Client: The target is ribosome maturation factor RimM from Chromatiales: MTDERRVVLGRVGGLYGVRGWVKLWSFTDPLENLLDYAELELNRDGRWEKVRMAEGRRQNEALVARFEGCSDRDQAARFVGAELAVERDRLPAPAEGEYYWADLVGLRVITTEGVELGVVENMMATGANDVMVVKGERERLLPFLPGRYVNEVDLAGGRIVVDWDPDF

The starting minibinder is: MRRFEDREDAIEDLDRAIEALERALEGNADDMREKIREIRAERDHPAVFTAEFLIELLARDPDEDARRKARAGLRRLRKRRRRLQ

Predicted complex (target, then binder):
């Protein structure tokens, strides 16, 4: 059903100019997708508040943006370091065969032979592959490679089926 | 791809994974990152993946937690290797 979990999509880096603009570090792919969210939640000092994107554009490997009501450096400074998030159900459908990490956390992991390995506790990147950290009788590290080690991702059924030797 | 079906291939993969992980624990993690990635490009045995991940942890931050995880992984690889003897 509706998933109200927050998914962090970026972070306010530093100030940009003197007219209330900030630099954003986007975690979306492509980076500009962060700017498609007119309304976001912003975490400042452990408190979430709603903000609206007034303007934004790509600047090299980062984004620059201005929130509504923010027109000078003093106002912008309050946002520096803040996380930017949306509720999960606002994320676009992923491309076929792709998955948000947030959707994989919590799924049960079962081998093709029927052995339960545990639950995805979190996801990690290693430069080469995404890795599932699976918590069961012990911690296991499995490559998240659909079509190779991962035979099925059943989000509705809450499980991932893997072709993996339980001893590893 | 068929893993664990050829005993000689499994032995080779385990031996290479074990050696790389041992050298990474000895302080050569950066060198072993490249070596294990090259092996993994041609071999997909879980032992090679396991070694690659643990070597990455050691290369990025060789703190006590990373070392403990790597040693536990090494013990599991060695245990499996002994079963094939």
């Amino acid at each position: 059903m509706t998933d109200e979990r927050r998914v962090v999509l970026g972070r306010v880096g530093g100030l940009y100019g003197v007219r209330g603009w900030v630099k954003l570090w986007s975690f979306t792919d492509p980076l500009e997708n962060l700017l498609d969210y007119a309304e976001l939640e912003l975490n400042r000092d452990g408190r979430w508040e709603k903000v609206r994107m007034a303007e934004g554009r790509r600047q090299n490997e980062a984004l620059v943006a201005r929130f509504e009501g923010c027109s000078d450096r003093d106002q912008a400074a309050r946002f520096v370091g803040a996380e930017l998030a949306v509720e999960r159900d606002r994320l676009p459908a992923p491309a076929e065969g792709e998955y948000y990490w947030a959707d994989l956390v919590g799924l049960r992991v079962i081998t093709t032979e029927g052995v339960e390995l545990g639950v995805v506790e979190n996801m990690m990147a290693t430069g080469a592959n995404d890795v599932m950290v699976v918590k069961g009788e012990r911690e296991r590290l499995l490559p998240f490679l659909p079509g190779r080690y991962v035979n099925e991702v059943d989000l509705a059924g809450g499980r991932i089926v893997v072709d993996w030797d339980p001893d590893f | 791809m068929r893993r664990f079906e050829d005993r000689e291939d499994a032995i080779e993969d385990l031996d290479r994974a074990i050696e790389a992980l041992e050298r990474a624990l000895e302080g050569n993690a950066d060198d072993m990152r490249e070596k294990i990635r090259e092996i993994r490009a041609e071999r997909d045995h879980p032992a090679v993946f396991t070694a690659e991940f643990l070597i990455e942890l050691l290369a990025r931050d060789p703190d006590e937690d990373a070392r403990r995880k790597a040693r536990a992984g090494l013990r599991r690889l060695r245990k499996r290797r002994r079963r094939l003897q």

Consultant: All the structures and outcomes discussed here are computational predictions for the binding interface, not measurements.

Client: The binder's Arg3, in a loop, forms a salt bridge and a hydrogen bond with the target's Asp163 and rests against Trp164 and Asp165. Could p.Arg3Phe cost the binder some of its grip?

Consultant: No, the predicted grip stays about as before. Phe3 cannot be placed reliably, but it has no charge to pair with Asp163, so that salt bridge seems dispensable. The starting design remains the reference.

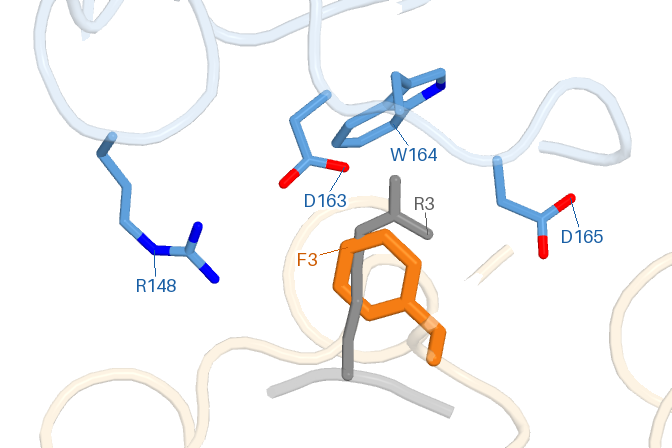
The p.Arg3Phe substitution near target Arg148, Asp163, Trp164 and Asp165, with the old side chain gray, the new one orange and target residues blue. Throughout, dashed lines are the polar contacts of just the one model drawn; the discussion ignores those that don't recur across predictions.

Client: The binder's loop residue Asp44 pairs with the target's Arg148 and makes a backbone hydrogen bond to Tyr149. Say what p.Asp44Tyr does to the interaction.

Consultant: It loosens the predicted interaction, so Asp44 stays. The tyrosine's position is uncertain, but losing the negative charge opposite Arg148 is a plausible cause.

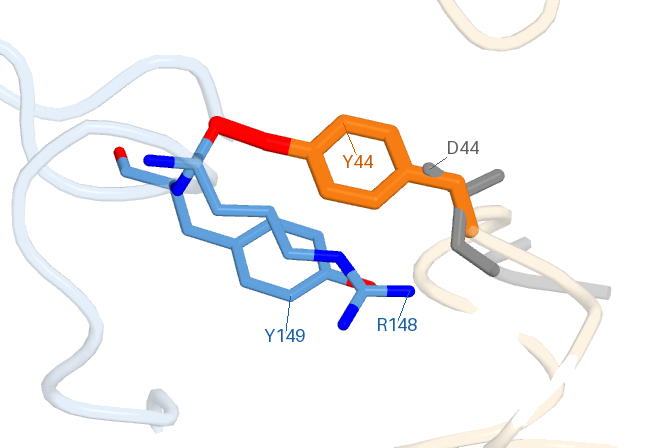
The p.Asp44Tyr substitution with target Arg148 and Tyr149.

Client: In the binder's helix 4, Lys69 lies against the target's Glu139 and forms a salt bridge with it. Is the p.Lys69Arg variant predicted to bind more strongly?

Consultant: Yes, it is predicted to bind far more strongly, and it becomes the reference. Arg69 bridges to the same glutamate. Its flat guanidinium group may meet the carboxylate with better reach and geometry, though the contacts alone don't explain so large a gain.

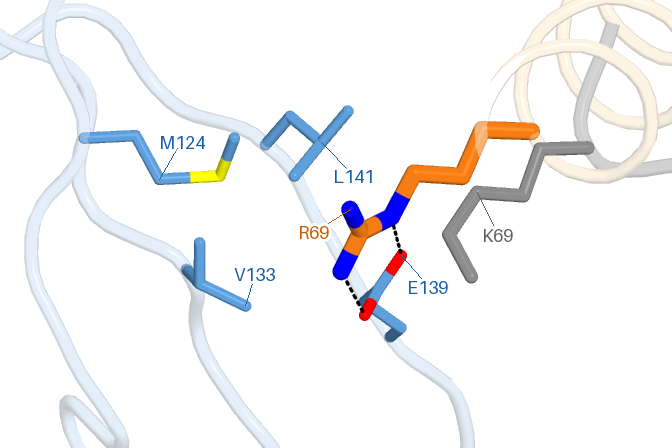
The p.Lys69Arg substitution with target Met124, Val133, Glu139 and Leu141.

Client: The binder's Arg69 now holds that bridge to Glu139, on a target strand. Is p.Arg69Tyr expected to be affinity-enhancing or affinity-reducing?

Consultant: It is expected to be strongly reducing, and Arg69 is kept. No dependable arrangement emerges for Tyr69. A neutral ring cannot form the salt bridge, which probably accounts for the loss.

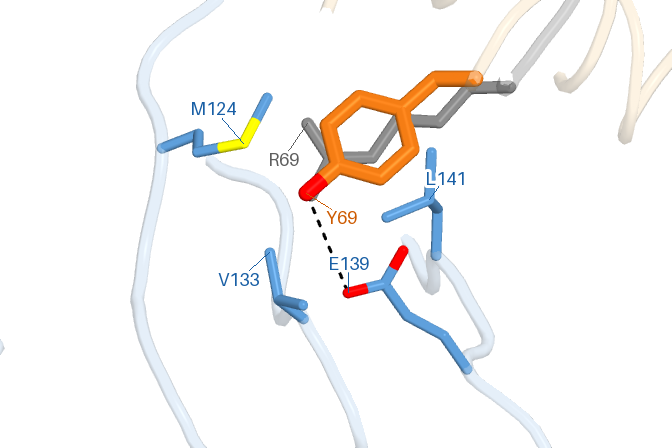
The p.Arg69Tyr substitution with target Met124, Val133, Glu139 and Leu141.

Client: Phe53, in the binder's helix 3, sits against the target's Met124, Thr126, Val131 and Leu141. Characterise the binding outcome of p.Phe53Ile.

Consultant: Predicted binding improves, making this the reference. Ile53 keeps Val131 and Leu141 while letting go of Met124 and Thr126. A compact, branched side chain may fit these hydrophobic strand residues more comfortably than a ring, even though it touches less.

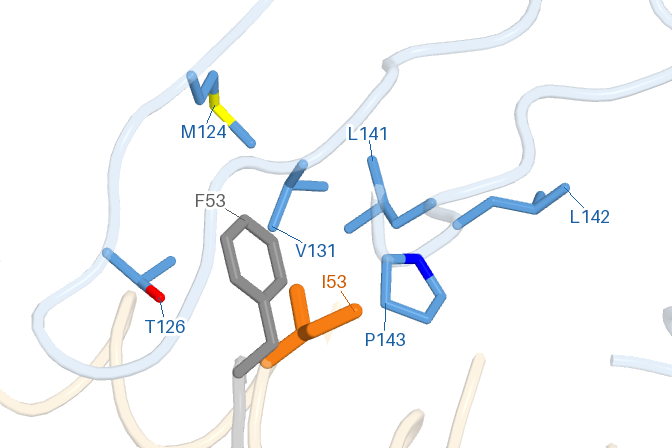
The p.Phe53Ile substitution with target Met124, Thr126, Val131, Leu141, Leu142 and Pro143.

Client: Early in helix 3, the binder's Pro46 nestles against the target's Trp164 and Phe168. Could p.Pro46Phe weaken the hold?

Consultant: No, the modelled hold is about the same, and the reference stands. Phe46 keeps both aromatic partners and also reaches the target's Tyr149, Asp163 and Asp165. The wider contact brings no evident benefit, perhaps because proline already covers what matters.

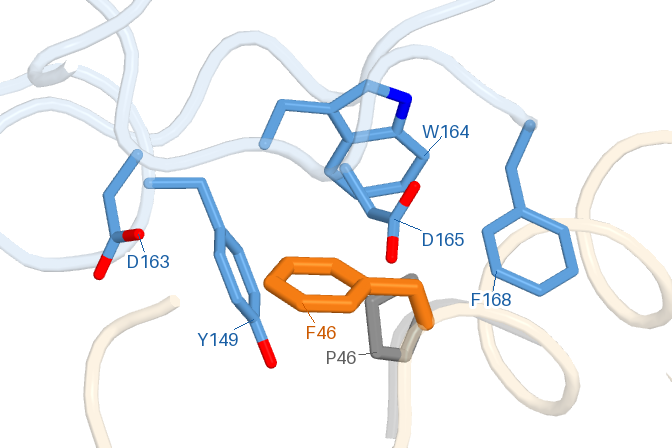
The p.Pro46Phe substitution with target Tyr149, Asp163, Trp164, Asp165 and Phe168.

Client: Also in the binder's helix 3, Ala47 touches the target's Phe168, and Arg60 hydrogen-bonds to the backbone of Ala125. What do p.Ala47Asp and p.Arg60Lys together do to the interaction?

Consultant: They loosen it greatly in the prediction, and neither is kept. Asp47 still meets Phe168, while Lys60 only grazes Ala125. The binder's Leu14 and His45 lose Phe168, and its Phe49 loses Trp164. A carboxylate beside an aromatic patch could be disruptive, but this design cannot separate the two substitutions.

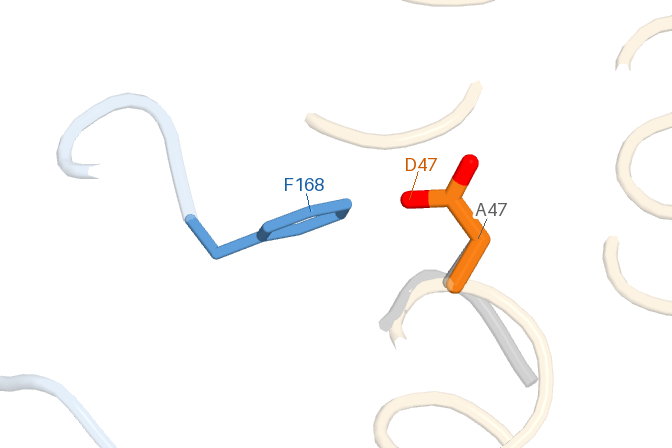
The p.Ala47Asp substitution with target Phe168.

Client: The binder's Phe49, in helix 3, lies among the target's Pro143, Leu145, Tyr149 and Trp164. Is the p.Phe49Tyr variant predicted to bind more strongly?

Consultant: Yes, it appears stronger in the model and becomes the reference. Tyr49 retains Pro143, Leu145 and Tyr149 but not Trp164, and the binder's Glu52 comes to touch the target's Ala128. The hydroxyl gains no evident hydrogen bond, so the benefit may come from a subtle shift in how the helix sits.

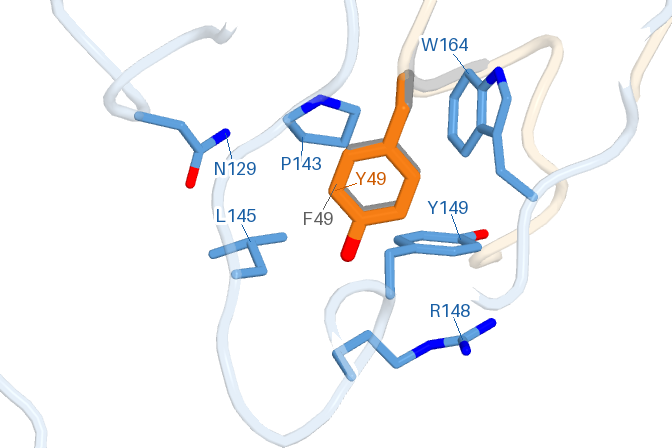
The p.Phe49Tyr substitution with target Asn129, Pro143, Leu145, Arg148, Tyr149 and Trp164.

Client: Back to the binder's Arg69, still paired with the target's Glu139. Should p.Arg69Leu enhance or reduce affinity?

Consultant: It is expected to reduce affinity sharply, so Arg69 stays. Leu69 hardly reaches Glu139, and the binder's Glu52 slips away from the target's Ala128. Together with the tyrosine result, this suggests that hydrophobic bulk cannot replace a positive charge here.

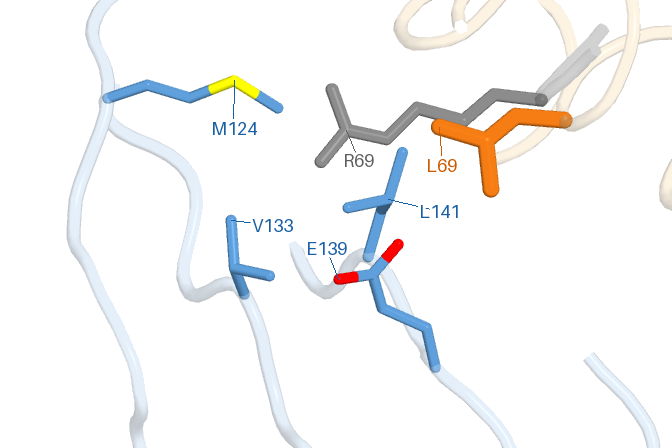
The p.Arg69Leu substitution with target Met124, Val133, Glu139 and Leu141.

Client: The binder's Pro46 contacts the target's Trp164 and Phe168, and its Arg60 bonds to the Ala125 backbone. How does binding fare with p.Pro46Phe plus p.Arg60Glu?

Consultant: Predicted binding is essentially unchanged, as is the reference. Phe46 keeps its aromatic neighbours and adds packing and a backbone hydrogen bond with the target's Tyr149. Glu60 finds no lasting partner. Either both substitutions matter little, or a gain and a loss cancel.

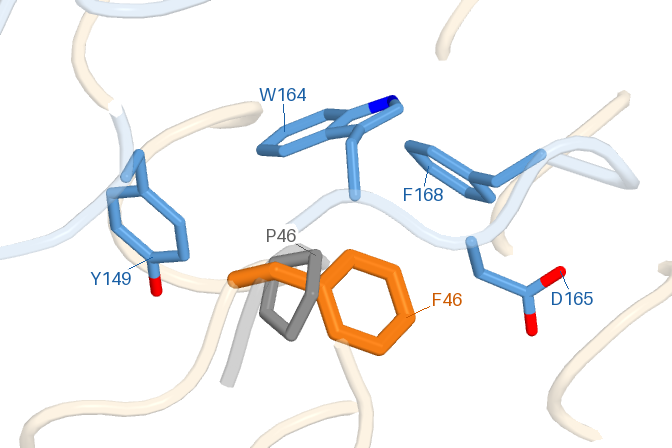
The p.Pro46Phe substitution in the paired design, with target Tyr149, Trp164, Asp165 and Phe168.

Client: Could p.Pro46Phe alone, replacing the proline against the target's Trp164 and Phe168, cost this reference some grip?

Consultant: No, the computed grip again stays level, and Pro46 is retained. Phe46 touches Tyr149, Trp164 and Phe168. Since it is neutral alone, it is unlikely to have masked much of a penalty from Glu60.

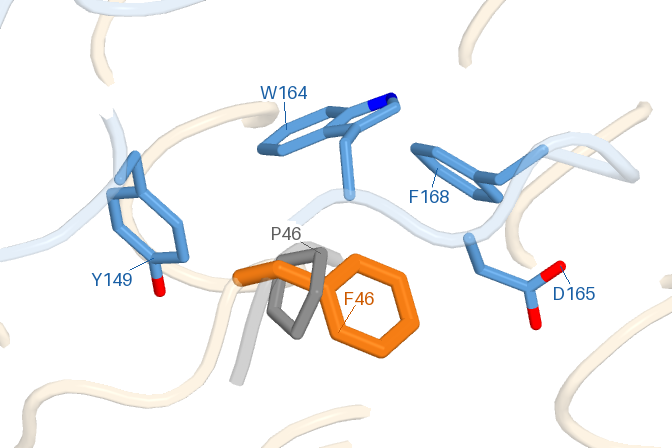
The p.Pro46Phe substitution alone, with target Tyr149, Trp164, Asp165 and Phe168.

Client: The binder's Ala47 rests on Phe168, at the end of the target chain. Say what p.Ala47His does to the interaction.

Consultant: Nothing notable is predicted, so the reference holds. His47 stays on Phe168, while the binder's Leu14, His45 and Pro46 lose it. Meanwhile the binder's Asp44 gains a hydrogen bond to the target's Tyr149, and Pro46 settles against that ring. The contacts seem to be redistributed without net gain.

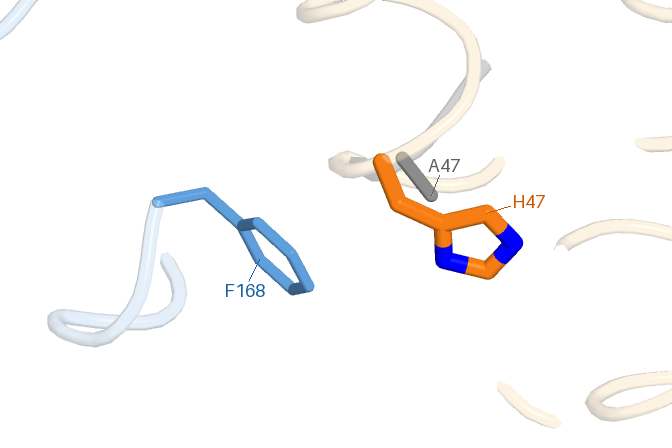
The p.Ala47His substitution with target Phe168.

Client: Consider the binder's Arg60 by itself, with its hydrogen bond to the target's Ala125 backbone. Is the p.Arg60Asp variant predicted to bind more strongly?

Consultant: No, its predicted binding is comparable, and it is not adopted. Asp60 makes no persistent contact with the target. Even charge reversal is tolerated, which suggests that the arginine's hydrogen bond contributes little.

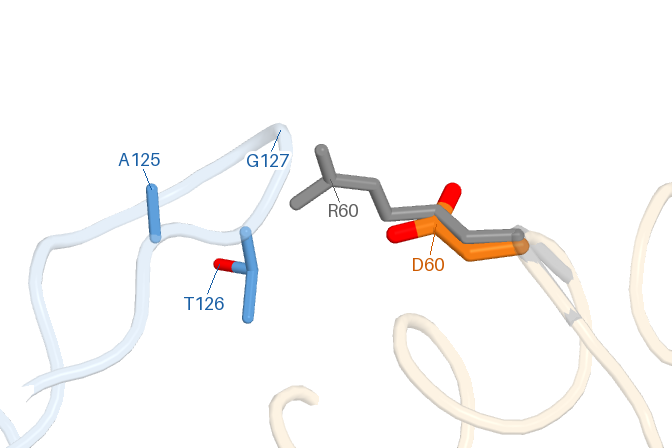
The p.Arg60Asp substitution with target Ala125, Thr126 and Gly127.

Client: The binder's Arg43, in a loop, has no stable contact with the target, while its Arg60 bonds to Ala125. Are p.Arg43Ile and p.Arg60Gln together expected to enhance or reduce affinity?

Consultant: They are expected to enhance it, and both enter the reference. Gln60 preserves the bond to the Ala125 backbone, and Ile43 makes no consistent target contact either. Nearby, the binder's Asp44 trades its backbone hydrogen bond to the target's Tyr149 for another bond to that residue, His45 gains a backbone bond to it, and Pro46 leans on it. The binder's Leu14 and Pro46 leave Phe168. The loop may be better seated, but neither substitution can be credited individually.

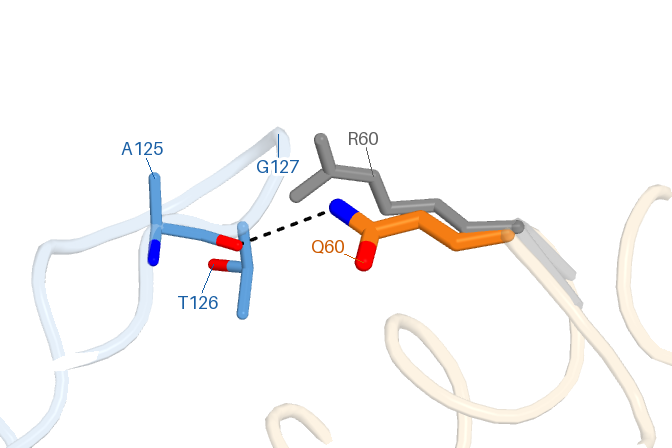
The p.Arg60Gln substitution with target Ala125, Thr126 and Gly127.

Client: Near the end of helix 4, the binder's Arg83 forms a salt bridge with the target's Asp167. Characterise the outcome of p.Arg83Asn.

Consultant: Binding is predicted to be about the same, so Arg83 remains. Asn83 has no regular contact with the target, and the binder's Asp44 now also packs against Arg148. The lost bridge may be expendable because the binder's Arg80 also pairs with Asp167.

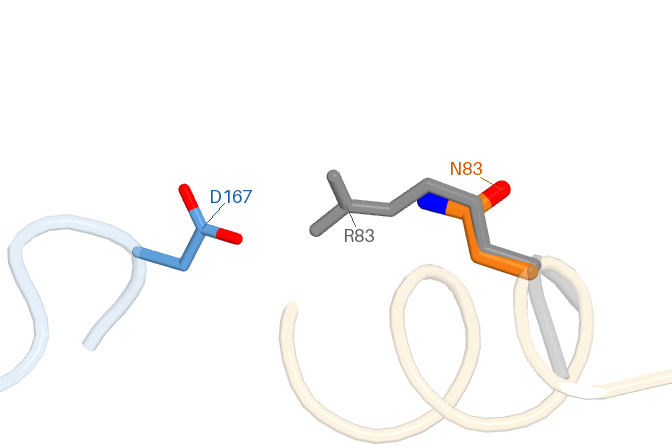
The p.Arg83Asn substitution with target Asp167.

Client: The binder's Ala47 touches the target's Phe168. Its Glu56, in helix 3, lies along the target loop of Thr126, Gly127 and Ala128, hydrogen-bonding to the Gly127 backbone. Could p.Ala47Val with p.Glu56Phe cost some grip?

Consultant: Yes, the predicted grip loosens, and both are dropped. Val47 keeps Phe168, but the binder's His45 loses it. Phe56 touches Thr126 and Ala128 but gives up Gly127, since its ring cannot replace the hydrogen bond. That loss, crowding by valine, or both could be responsible.

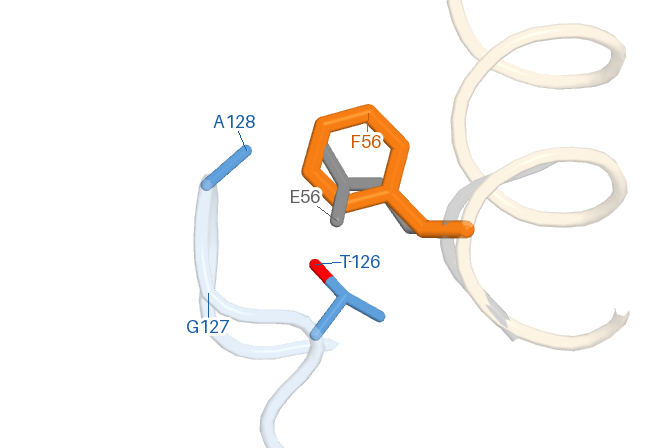
The p.Glu56Phe substitution with target Thr126, Gly127 and Ala128.

Client: Leu57, in the binder's helix 3, packs against the target's Met124. What does p.Leu57Gln do to the interaction?

Consultant: It loosens the modelled interaction, so Leu57 stays. Gln57 still touches Met124, but the binder's Glu56 loses its packing and hydrogen bond with Gly127, and Ile53 loses Leu142. The binder's Asp44 gains packing against Arg148, evidently without compensating. A polar amide probably suits the methionine poorly and unsettles its neighbours.

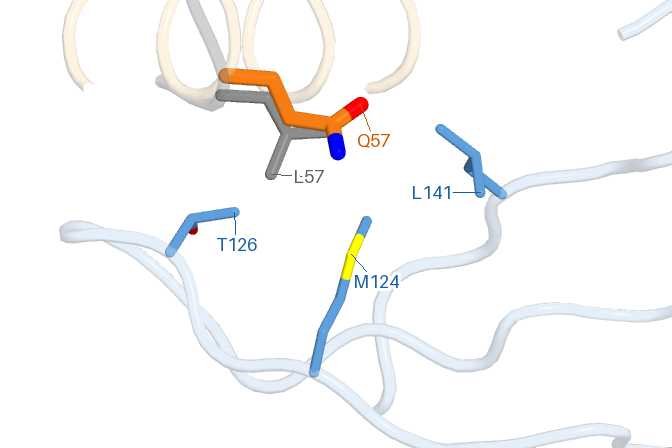
The p.Leu57Gln substitution with target Met124, Thr126 and Leu141.

Client: Which design is best overall?

Consultant: The one carrying p.Arg43Ile, p.Phe49Tyr, p.Phe53Ile, p.Arg60Gln and p.Lys69Arg. It is predicted to bind far better than the starting design, with a confidently modelled interface.

Its sequence is: MRRFEDREDAIEDLDRAIEALERALEGNADDMREKIREIRAEIDHPAVYTAEILIELLAQDPDEDARRRARAGLRRLRKRRRRLQ

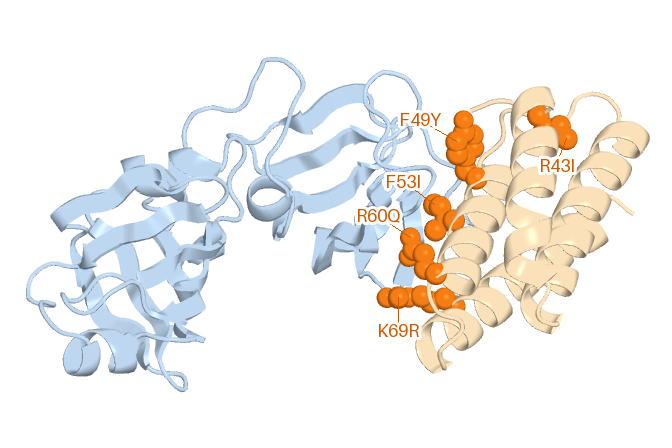
The final complex, with the target pale blue, the binder pale orange and side chains that differ from the start shown as orange spheres.

Client: What does this target want from a binder?

Consultant: The predictions most clearly favor arginine at binder position 69, opposite the target's Glu139. Lysine does much less well, and tyrosine and leucine are very costly. They also favor keeping Asp44 opposite the target's Arg148 and Tyr149.

Along binder helix 3, they favor well-fitted, largely hydrophobic side chains: tyrosine at 49 against the target's Pro143, Leu145, Tyr149 and Trp164, isoleucine at 53 against Val131 and Leu141, and leucine at 57 against Met124. Extra bulk gains nothing at 46, and a polar amide is best avoided at 57.

Ile43 and Gln60 are favored as a pair, though position 60 tolerates acidic residues too. Alanine at 47, on the target's Phe168, and glutamate at 56, by Gly127, are the cautious choices. Histidine is tolerated at 47, whereas Asp47, Val47 and Phe56 appear only in paired designs with weaker predicted binding. The salt bridges from binder positions 3 and 83 look optional, so the predictions favor securing the Glu139 pairing and the fit of helix 3 over simply adding contacts.